Researcher: The target is a bacterial phage-related protein, possibly a single domain of it.

Target sequence: MEQHRKRLYWEGSAKKDFKEFPIDVQKDMGVALFVVQLGGLPDSAKPWKGLGSGVHELVEDHRGDTFRAVYTVRLGDAVHVLHAFQKKSKSGAATPQPDVELIEKRLKAVLARHGAGRRTQ

Starting antibody Fv: VH: QVQLVQSGAEVKKPGASVKVSCKASGYTLTDHAVHWVRQAPGQGLEWMGWIDPENGKTNYAQKVQGRVTMTADTSTSTAYMDLRSLRSDDTAVYYCARESTTFDFDVWGQGTTVTVSS VL: DIVMTQTPLSLSVTPGQPASISCKSSQSLLDYVGEIDLYWYLQKPGQPPQLLIYEASRRASGVPDRFSGSGSGTDFTLKISRVEAEDVGIYYCMQDVESPDTFGQGTKVEIK

Predicted structure:
Amino acid sequence: MEQHRKRLYWEGSAKKDFKEFPIDVQKDMGVALFVVQLGGLPDSAKPWKGLGSGVHELVEDHRGDTFRAVYTVRLGDAVHVLHAFQKKSKSGAATPQPDVELIEKRLKAVLARHGAGRRTQ
Amino acid sequence: QVQLVQSGAEVKKPGASVKVSCKASGYTLTDHAVHWVRQAPGQGLEWMGWIDPENGKTNYAQKVQGRVTMTADTSTSTAYMDLRSLRSDDTAVYYCARESTTFDFDVWGQGTTVTVSS
Amino acid sequence: DIVMTQTPLSLSVTPGQPASISCKSSQSLLDYVGEIDLYWYLQKPGQPPQLLIYEASRRASGVPDRFSGSGSGTDFTLKISRVEAEDVGIYYCMQDVESPDTFGQGTKVEIK
Repeated sequence: MEQHRKRLYWEGSAKKDFKEFPIDVQKDMGVALFVVQLGGLPDSAKPWKGLGSGVHELVEDHRGDTFRAVYTVRLGDAVHVLHAFQKKSKSGAATPQPDVELIEKRLKAVLARHGAGRRTQ
Repeated sequence: QVQLVQSGAEVKKPGASVKVSCKASGYTLTDHAVHWVRQAPGQGLEWMGWIDPENGKTNYAQKVQGRVTMTADTSTSTAYMDLRSLRSDDTAVYYCARESTTFDFDVWGQGTTVTVSS
Repeated sequence: DIVMTQTPLSLSVTPGQPASISCKSSQSLLDYVGEIDLYWYLQKPGQPPQLLIYEASRRASGVPDRFSGSGSGTDFTLKISRVEAEDVGIYYCMQDVESPDTFGQGTKVEIK
């Protein structure tokens, strides 16, 4: 059906990391991810610069901490959550380099699997 | 072929430590979390924790918190579980298991019997 | 911790007959991204556990279609439409909606 929601895939430990977020953050991001699965752009989403089109981050603030989930919709019928992480409340705006490198690595792996053939679900 | 191969059986005294290895082959260790699950004789399965080999992040069951350390060596494709201050009720078969992309445990090691007796 | 309660704890089945195993959780296994975090494993004698069902109802690769899972919320069922000798072992349900991951007590299935 044309109203089908895209499949949600989680790379590496991303879902386990997400489940460690405060419950309210999980609820808000879950609603946002549902919007993404329907082809929309949730209010909490921002483009992720430097990795091409179709990579975004969900940003949720909670009790002075910032929680992020980076996803891609570049592979048309799927949403891949690449990384979920917390940023310290006193940190600057920049994402820590280890998180950036992980996002890049996981995106490359997702694209490589797509180039070698689609995974059967 | 995807496999997890564990180290051999161990006999320990109370108060000692044991370190069980879990060698991965047929896939890249850093692509999947590794879980540890134990089974006491005649009993059910008990989850102990997981490690993400990509970044070393861990999550431990409260029952073993403070006594367990899970590590991974990506150069040898091997995960480890180190359990310290052993007690007789730690006697069990210890399994490592790979977390799949659908979060089930799709590949299990053969198990390592650890016997703790005085 | 989420308590997983299986019934029955033991089941003796005539070959070719159906079997049904219940798993009840102390709270909903629906996570905040809309997935049901319920799994079924079979541990055959002398072997490690093996996956049968994930997401409450999806069969793992290579699992015969005589195995089916159903349920939602807190009530889940594993059914074997025609039990075969190779199906003997202990069946466990598991959840990972909240840490720690927890298993049911197990249901031993035997052929009589």

Where is the site?

Modeller: It spans the target's R7 to E11 strand, the G12–S13 loop, a helical stretch bearing K15, K16 and K19, and another around L102 and R106. All structures and outcomes here are computed predictions about the interface, not measurements. Numbering is sequential along each chain.

Researcher: Does the first trial, light-chain D37W with R58E, tend to improve or spoil binding?

Modeller: It is predicted to spoil it badly. Light-chain D37 forms salt bridges with target K15 and K19, while light-chain R58 sits near the like-charged target R7. The variant cannot be placed reliably, so its contacts are unknown. Trading a lysine-pairing acid for a bulky ring is a plausible cause, but neither replacement is isolated.

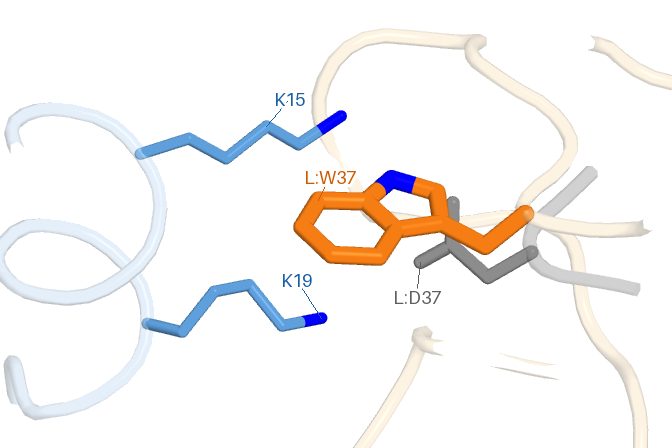
Light-chain D37W near target K15 and K19, with the old side chain gray, the new one orange and target residues blue. Only one of the repeated predictions is pictured each time, with dashes for its possible hydrogen bonds; the text follows the consensus of the predictions, so the two can differ.

Researcher: Does light-chain Y32D represent an improvement?

Modeller: No, a large predicted regression. The tyrosine rests against target I23, Q26 and K27, and no dependable arrangement emerges with aspartate. This partly nonpolar patch may accommodate a short, charged side chain poorly.

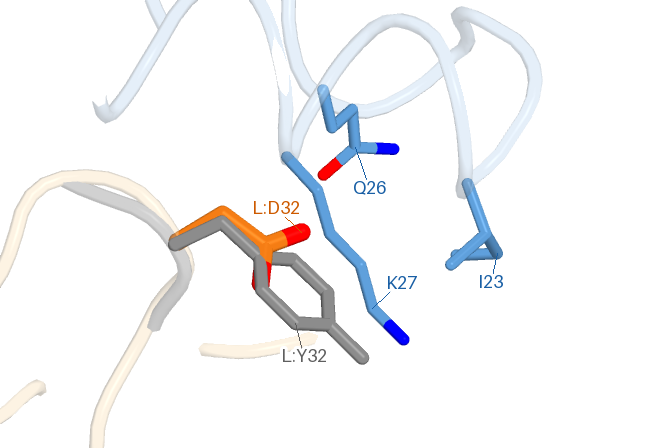
Light-chain Y32D beside target I23, Q26 and K27.

Researcher: Any binding penalty from light-chain V33A with E35Q?

Modeller: Yes, a predicted penalty. Valine fits against target L8, W10 and F18, which alanine only grazes. Glutamine exchanges glutamate's salt bridge to target K15 for a hydrogen bond to W10. Both lost hydrophobic packing and lost charge pairing could contribute.

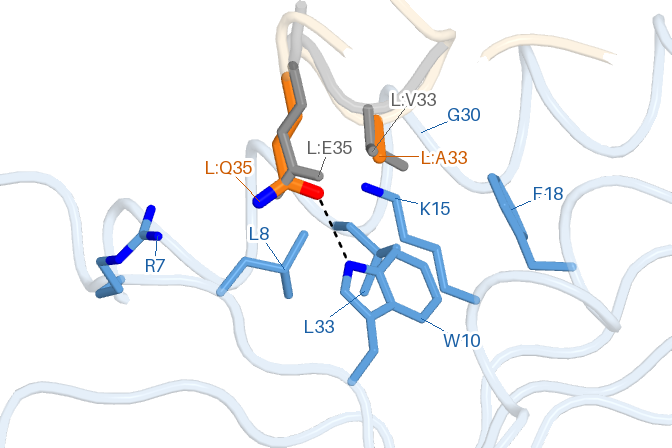
Light-chain V33A and E35Q among target L8, W10, K15 and F18.

Researcher: After heavy-chain S100P, how well does the antibody bind?

Modeller: Better than before, by prediction, making this the best design so far. Neither residue touches the target steadily, but the surrounding loop's contacts change. Heavy-chain T101 meets target G12, and heavy-chain T102 and F103 meet target Y9, with the phenylalanine leaving target W10 and K15. Proline may act indirectly by constraining the backbone.

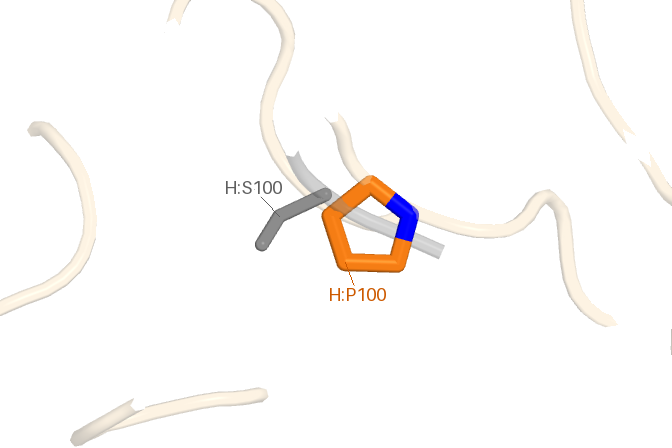
Heavy-chain S100P, with no target residue near enough to draw.

Researcher: Would adding heavy-chain F103G make a stronger or weaker candidate?

Modeller: Neither; it is modelled as about equivalent and is not kept. The ring's packing against target Y9, H80 and R113 disappears, and glycine makes no lasting contact. The antibody shifts, and heavy-chain D52 gains a salt bridge to target R106, which may help compensate.

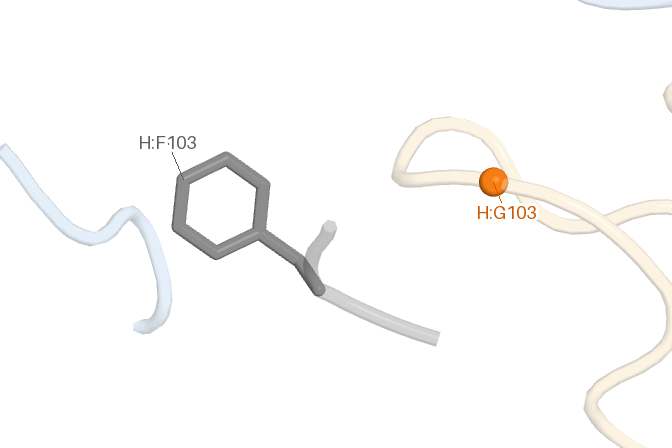
Heavy-chain F103G, with the old binder overlaid on the new pose and no target residue near enough to draw.

Researcher: Does heavy-chain P100S with light-chain D101Y tend to improve or spoil binding?

Modeller: It is expected to spoil it severely. Light-chain D101 pairs with target K16, whereas the uncharged tyrosine merely brushes it. Heavy-chain position 100 has no steady contact either way, though heavy-chain T101 leaves target G12. The broken salt bridge is a likely cause, but removing proline may contribute.

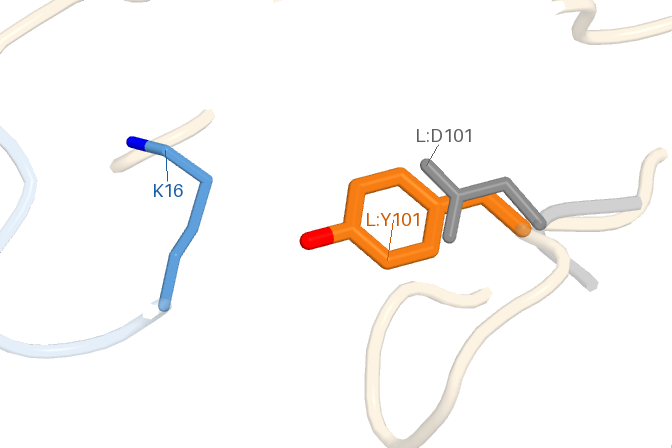
Light-chain D101Y beside target K16.

Researcher: Is heavy-chain E54M with light-chain Y32W an improvement?

Modeller: Yes, a predicted improvement, and both join the proline in the best design so far. Glutamate touches target L102 but lies near another acid, target D99. Methionine removes that like-charge pairing and lies along target L102, K105 and R106, whose hydrocarbon portions suit a flexible, nonpolar neighbour. Tryptophan keeps tyrosine's partners. The contacts change more around methionine, but this trial cannot divide the credit.

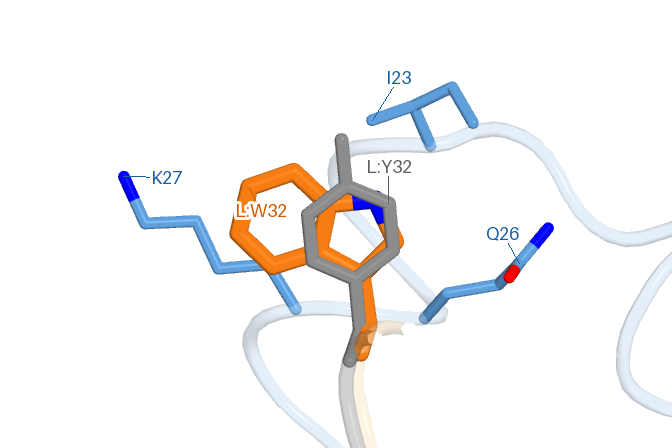
Light-chain Y32W beside target I23, Q26 and K27.

Researcher: Any penalty from heavy-chain N55R with light-chain W32Y?

Modeller: None predicted, and no bonus either, so neither is kept. Arginine retains asparagine's contact with target L102 and adds a hydrogen bond to S13 and a salt bridge to D17, but approaches the target's positive R106. Those effects may cancel. Tyrosine covers the same target residues as tryptophan.

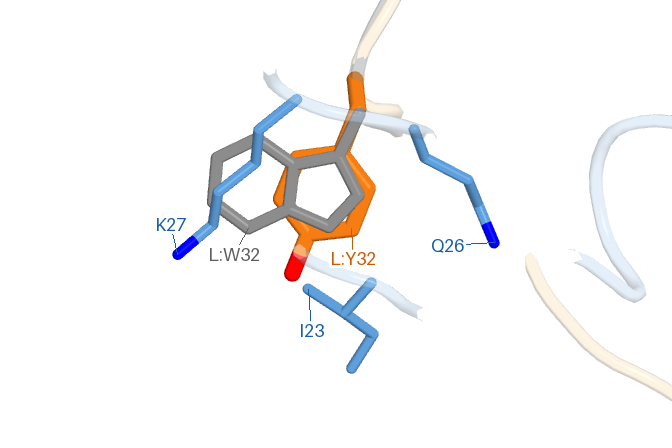
Light-chain W32Y beside target I23, Q26 and K27.

Researcher: How well does it bind after heavy-chain F103W with light-chain D37T?

Modeller: Less well, according to the prediction. Tryptophan contacts target Y9 and T120, where phenylalanine meets H80. Threonine loses aspartate's salt bridges to target K15 and K19, and light-chain D96 also loses its bridge to K19. Poorer pairing of these lysines is a reasonable explanation, though the larger ring could matter too.

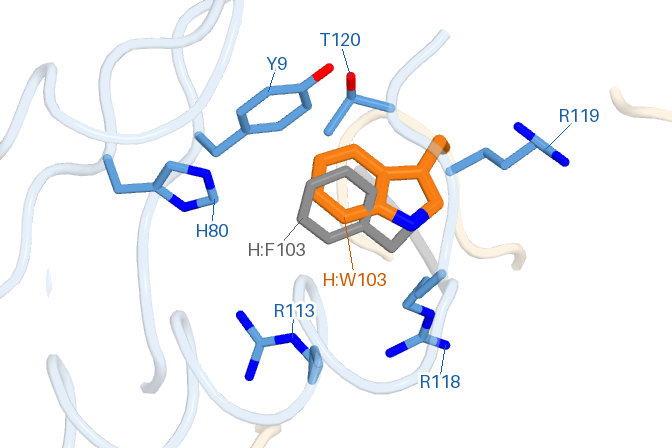
Heavy-chain F103W among target Y9, H80, R113 and T120.

Researcher: Would heavy-chain P100S with F103G be a stronger or weaker candidate?

Modeller: Stronger, as modelled, and it becomes the best design so far. The ring's contact with target H80 goes, and serine and glycine only skim target W10 and K15, respectively. Elsewhere, heavy-chain D31 gains a backbone hydrogen bond with target G12, and heavy-chain A33 and T101 settle against target S13 and Y9, although salt bridges from heavy-chain E99 to target K16 and light-chain D31 to target K15 are lost. A less bulky, more flexible loop may seat better. Since proline helps earlier and glycine alone changes little, the effect appears to depend on context.

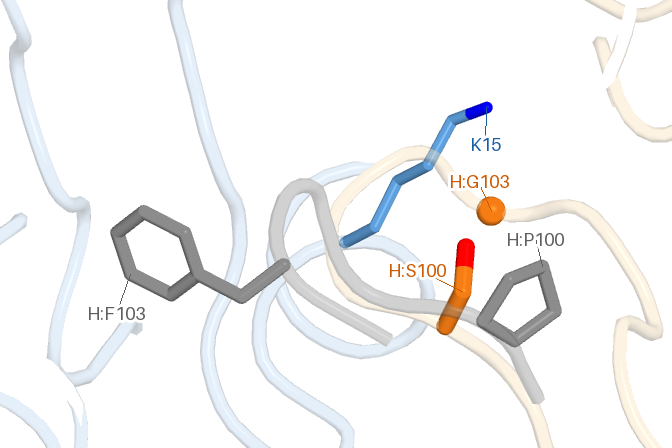
Heavy-chain F103G and P100S near target K15, with the old binder overlaid on the new pose.

Researcher: Does heavy-chain D52I with light-chain E55D tend to improve or spoil binding?

Modeller: It spoils predicted binding by a wide margin. Isoleucine touches target S13 and K16 but cannot reproduce aspartate's hydrogen bond to S13 or salt bridge to R106. Light-chain E55 pairs with target R7, which the shorter aspartate apparently cannot reach. Either loss could be responsible.

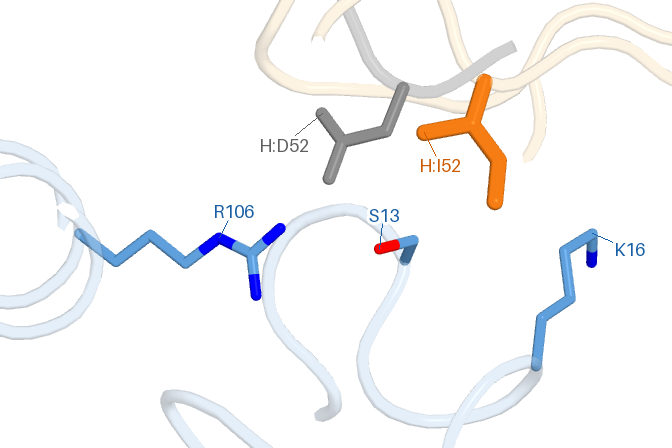
Heavy-chain D52I near target S13, K16 and R106.

Researcher: Does heavy-chain D31Q with light-chain W32T represent an improvement?

Modeller: No; computed binding is about the same, and the pair is not kept. Glutamine preserves the backbone hydrogen bond to target G12 and trades a salt bridge with R113 for packing against A109. Threonine gives up target I23 but stays against Q26 and K27, adding hydrogen bonds to Q26. A ring therefore seems dispensable here.

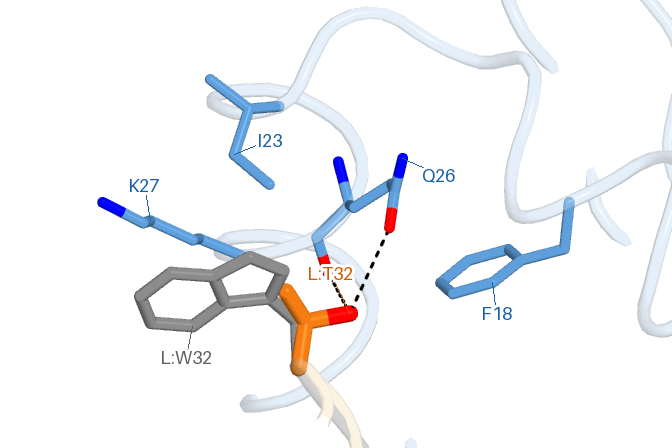
Light-chain W32T near target F18, I23, Q26 and K27.

Researcher: Any penalty from heavy-chain E99Y with light-chain D31Y?

Modeller: None to speak of in the prediction, and no bonus, so the best design so far stands. Heavy-chain E99 is by now scarcely in contact, while its replacement leans on target K15 and K16. Light-chain Y31 swaps a salt bridge with target K19 for packing against it, and its neighbours lose some contacts. The gains may offset the losses.

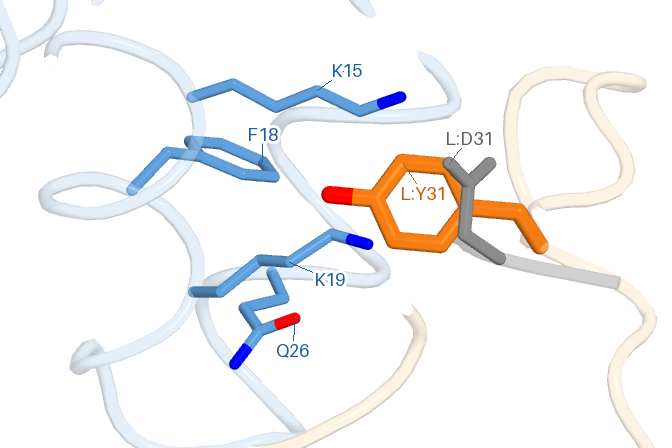
Light-chain D31Y near target K15, F18, K19 and Q26.

Researcher: After heavy-chain T101S with light-chain G34F, how well does it bind?

Modeller: It is expected to bind about as well as before, and neither is carried forward. Serine loses packing against target W10 but keeps the Y9 contact and the backbone hydrogen bond to W10, which needs no particular side chain. Glycine just reaches target R5, whereas phenylalanine meets the target's V31 and F34, with no evident net benefit.

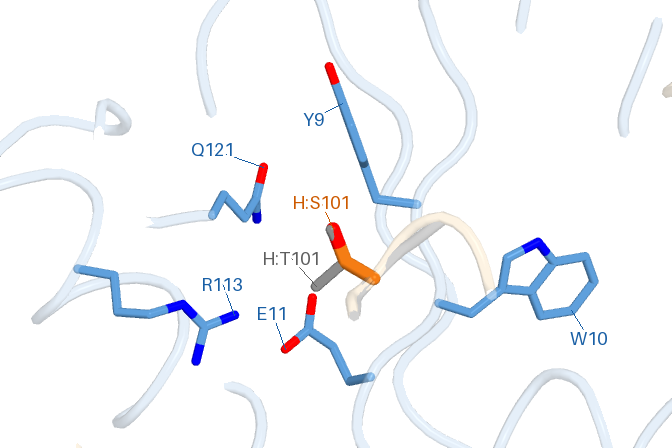
Heavy-chain T101S near target Y9, W10 and E11.

Researcher: Would heavy-chain G103D be a stronger or weaker candidate?

Modeller: Neither; it is predicted to be roughly equivalent, so glycine stays. Aspartate sits against target W10 and K15, where glycine hardly reaches K15, and light-chain D31 and E35 gain salt bridges to that lysine. However, heavy-chain D31 loses its backbone bond to target G12 and light-chain D31 its bridge to target K19, perhaps evening things out.

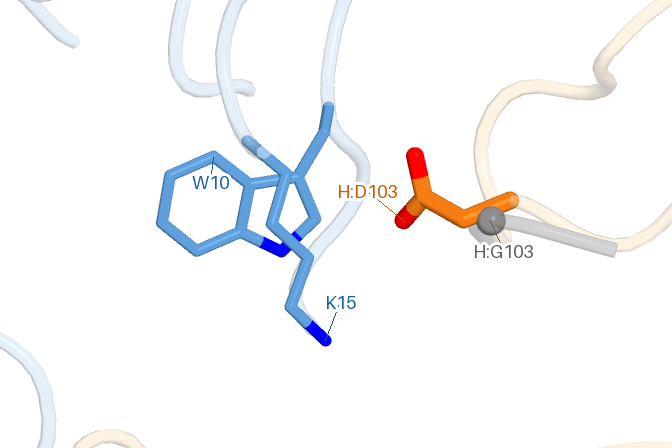
Heavy-chain G103D beside target W10 and K15.

Researcher: Which design is best overall?

Modeller: The one carrying heavy-chain E54M and F103G with light-chain Y32W, and with heavy-chain position 100 back at serine. Its interface is confidently modelled, and its predicted binding is far better than the start's.

Final sequence: VH: QVQLVQSGAEVKKPGASVKVSCKASGYTLTDHAVHWVRQAPGQGLEWMGWIDPMNGKTNYAQKVQGRVTMTADTSTSTAYMDLRSLRSDDTAVYYCARESTTGDFDVWGQGTTVTVSS VL: DIVMTQTPLSLSVTPGQPASISCKSSQSLLDWVGEIDLYWYLQKPGQPPQLLIYEASRRASGVPDRFSGSGSGTDFTLKISRVEAEDVGIYYCMQDVESPDTFGQGTKVEIK

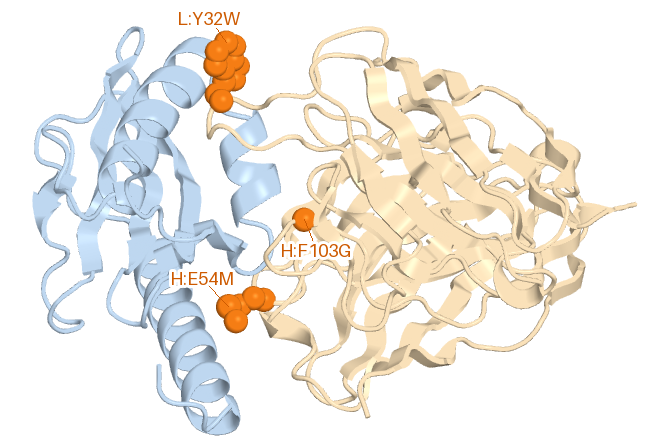
The whole final complex, with the target pale blue, the binder pale orange and side chains that differ from the start as orange spheres.

Researcher: What does this target want from a binder?

Modeller: The predictions favor acids facing its basic residues: light-chain D37, D96 and D101 around target K15, K16 and K19, heavy-chain D52 at target S13 and R106, and light-chain E55 reaching target R7. Heavy-chain K57 answers the target's acidic D17 and E20.

They also favor nonpolar packing, with light-chain V33 against target L8, W10 and F18, and heavy-chain M54 against target L102. Light-chain position 32 accepts an aromatic residue or threonine. Small residues at heavy-chain positions 100 and 103 suit the final loop, where heavy-chain T101 bonds to the target strand through its backbone.

They disfavor aspartate at light-chain position 32, and variants that shrink light-chain V33 or disturb those key acids, though the evidence for these comes from paired replacements. Adding a contact does not by itself promise better predicted binding.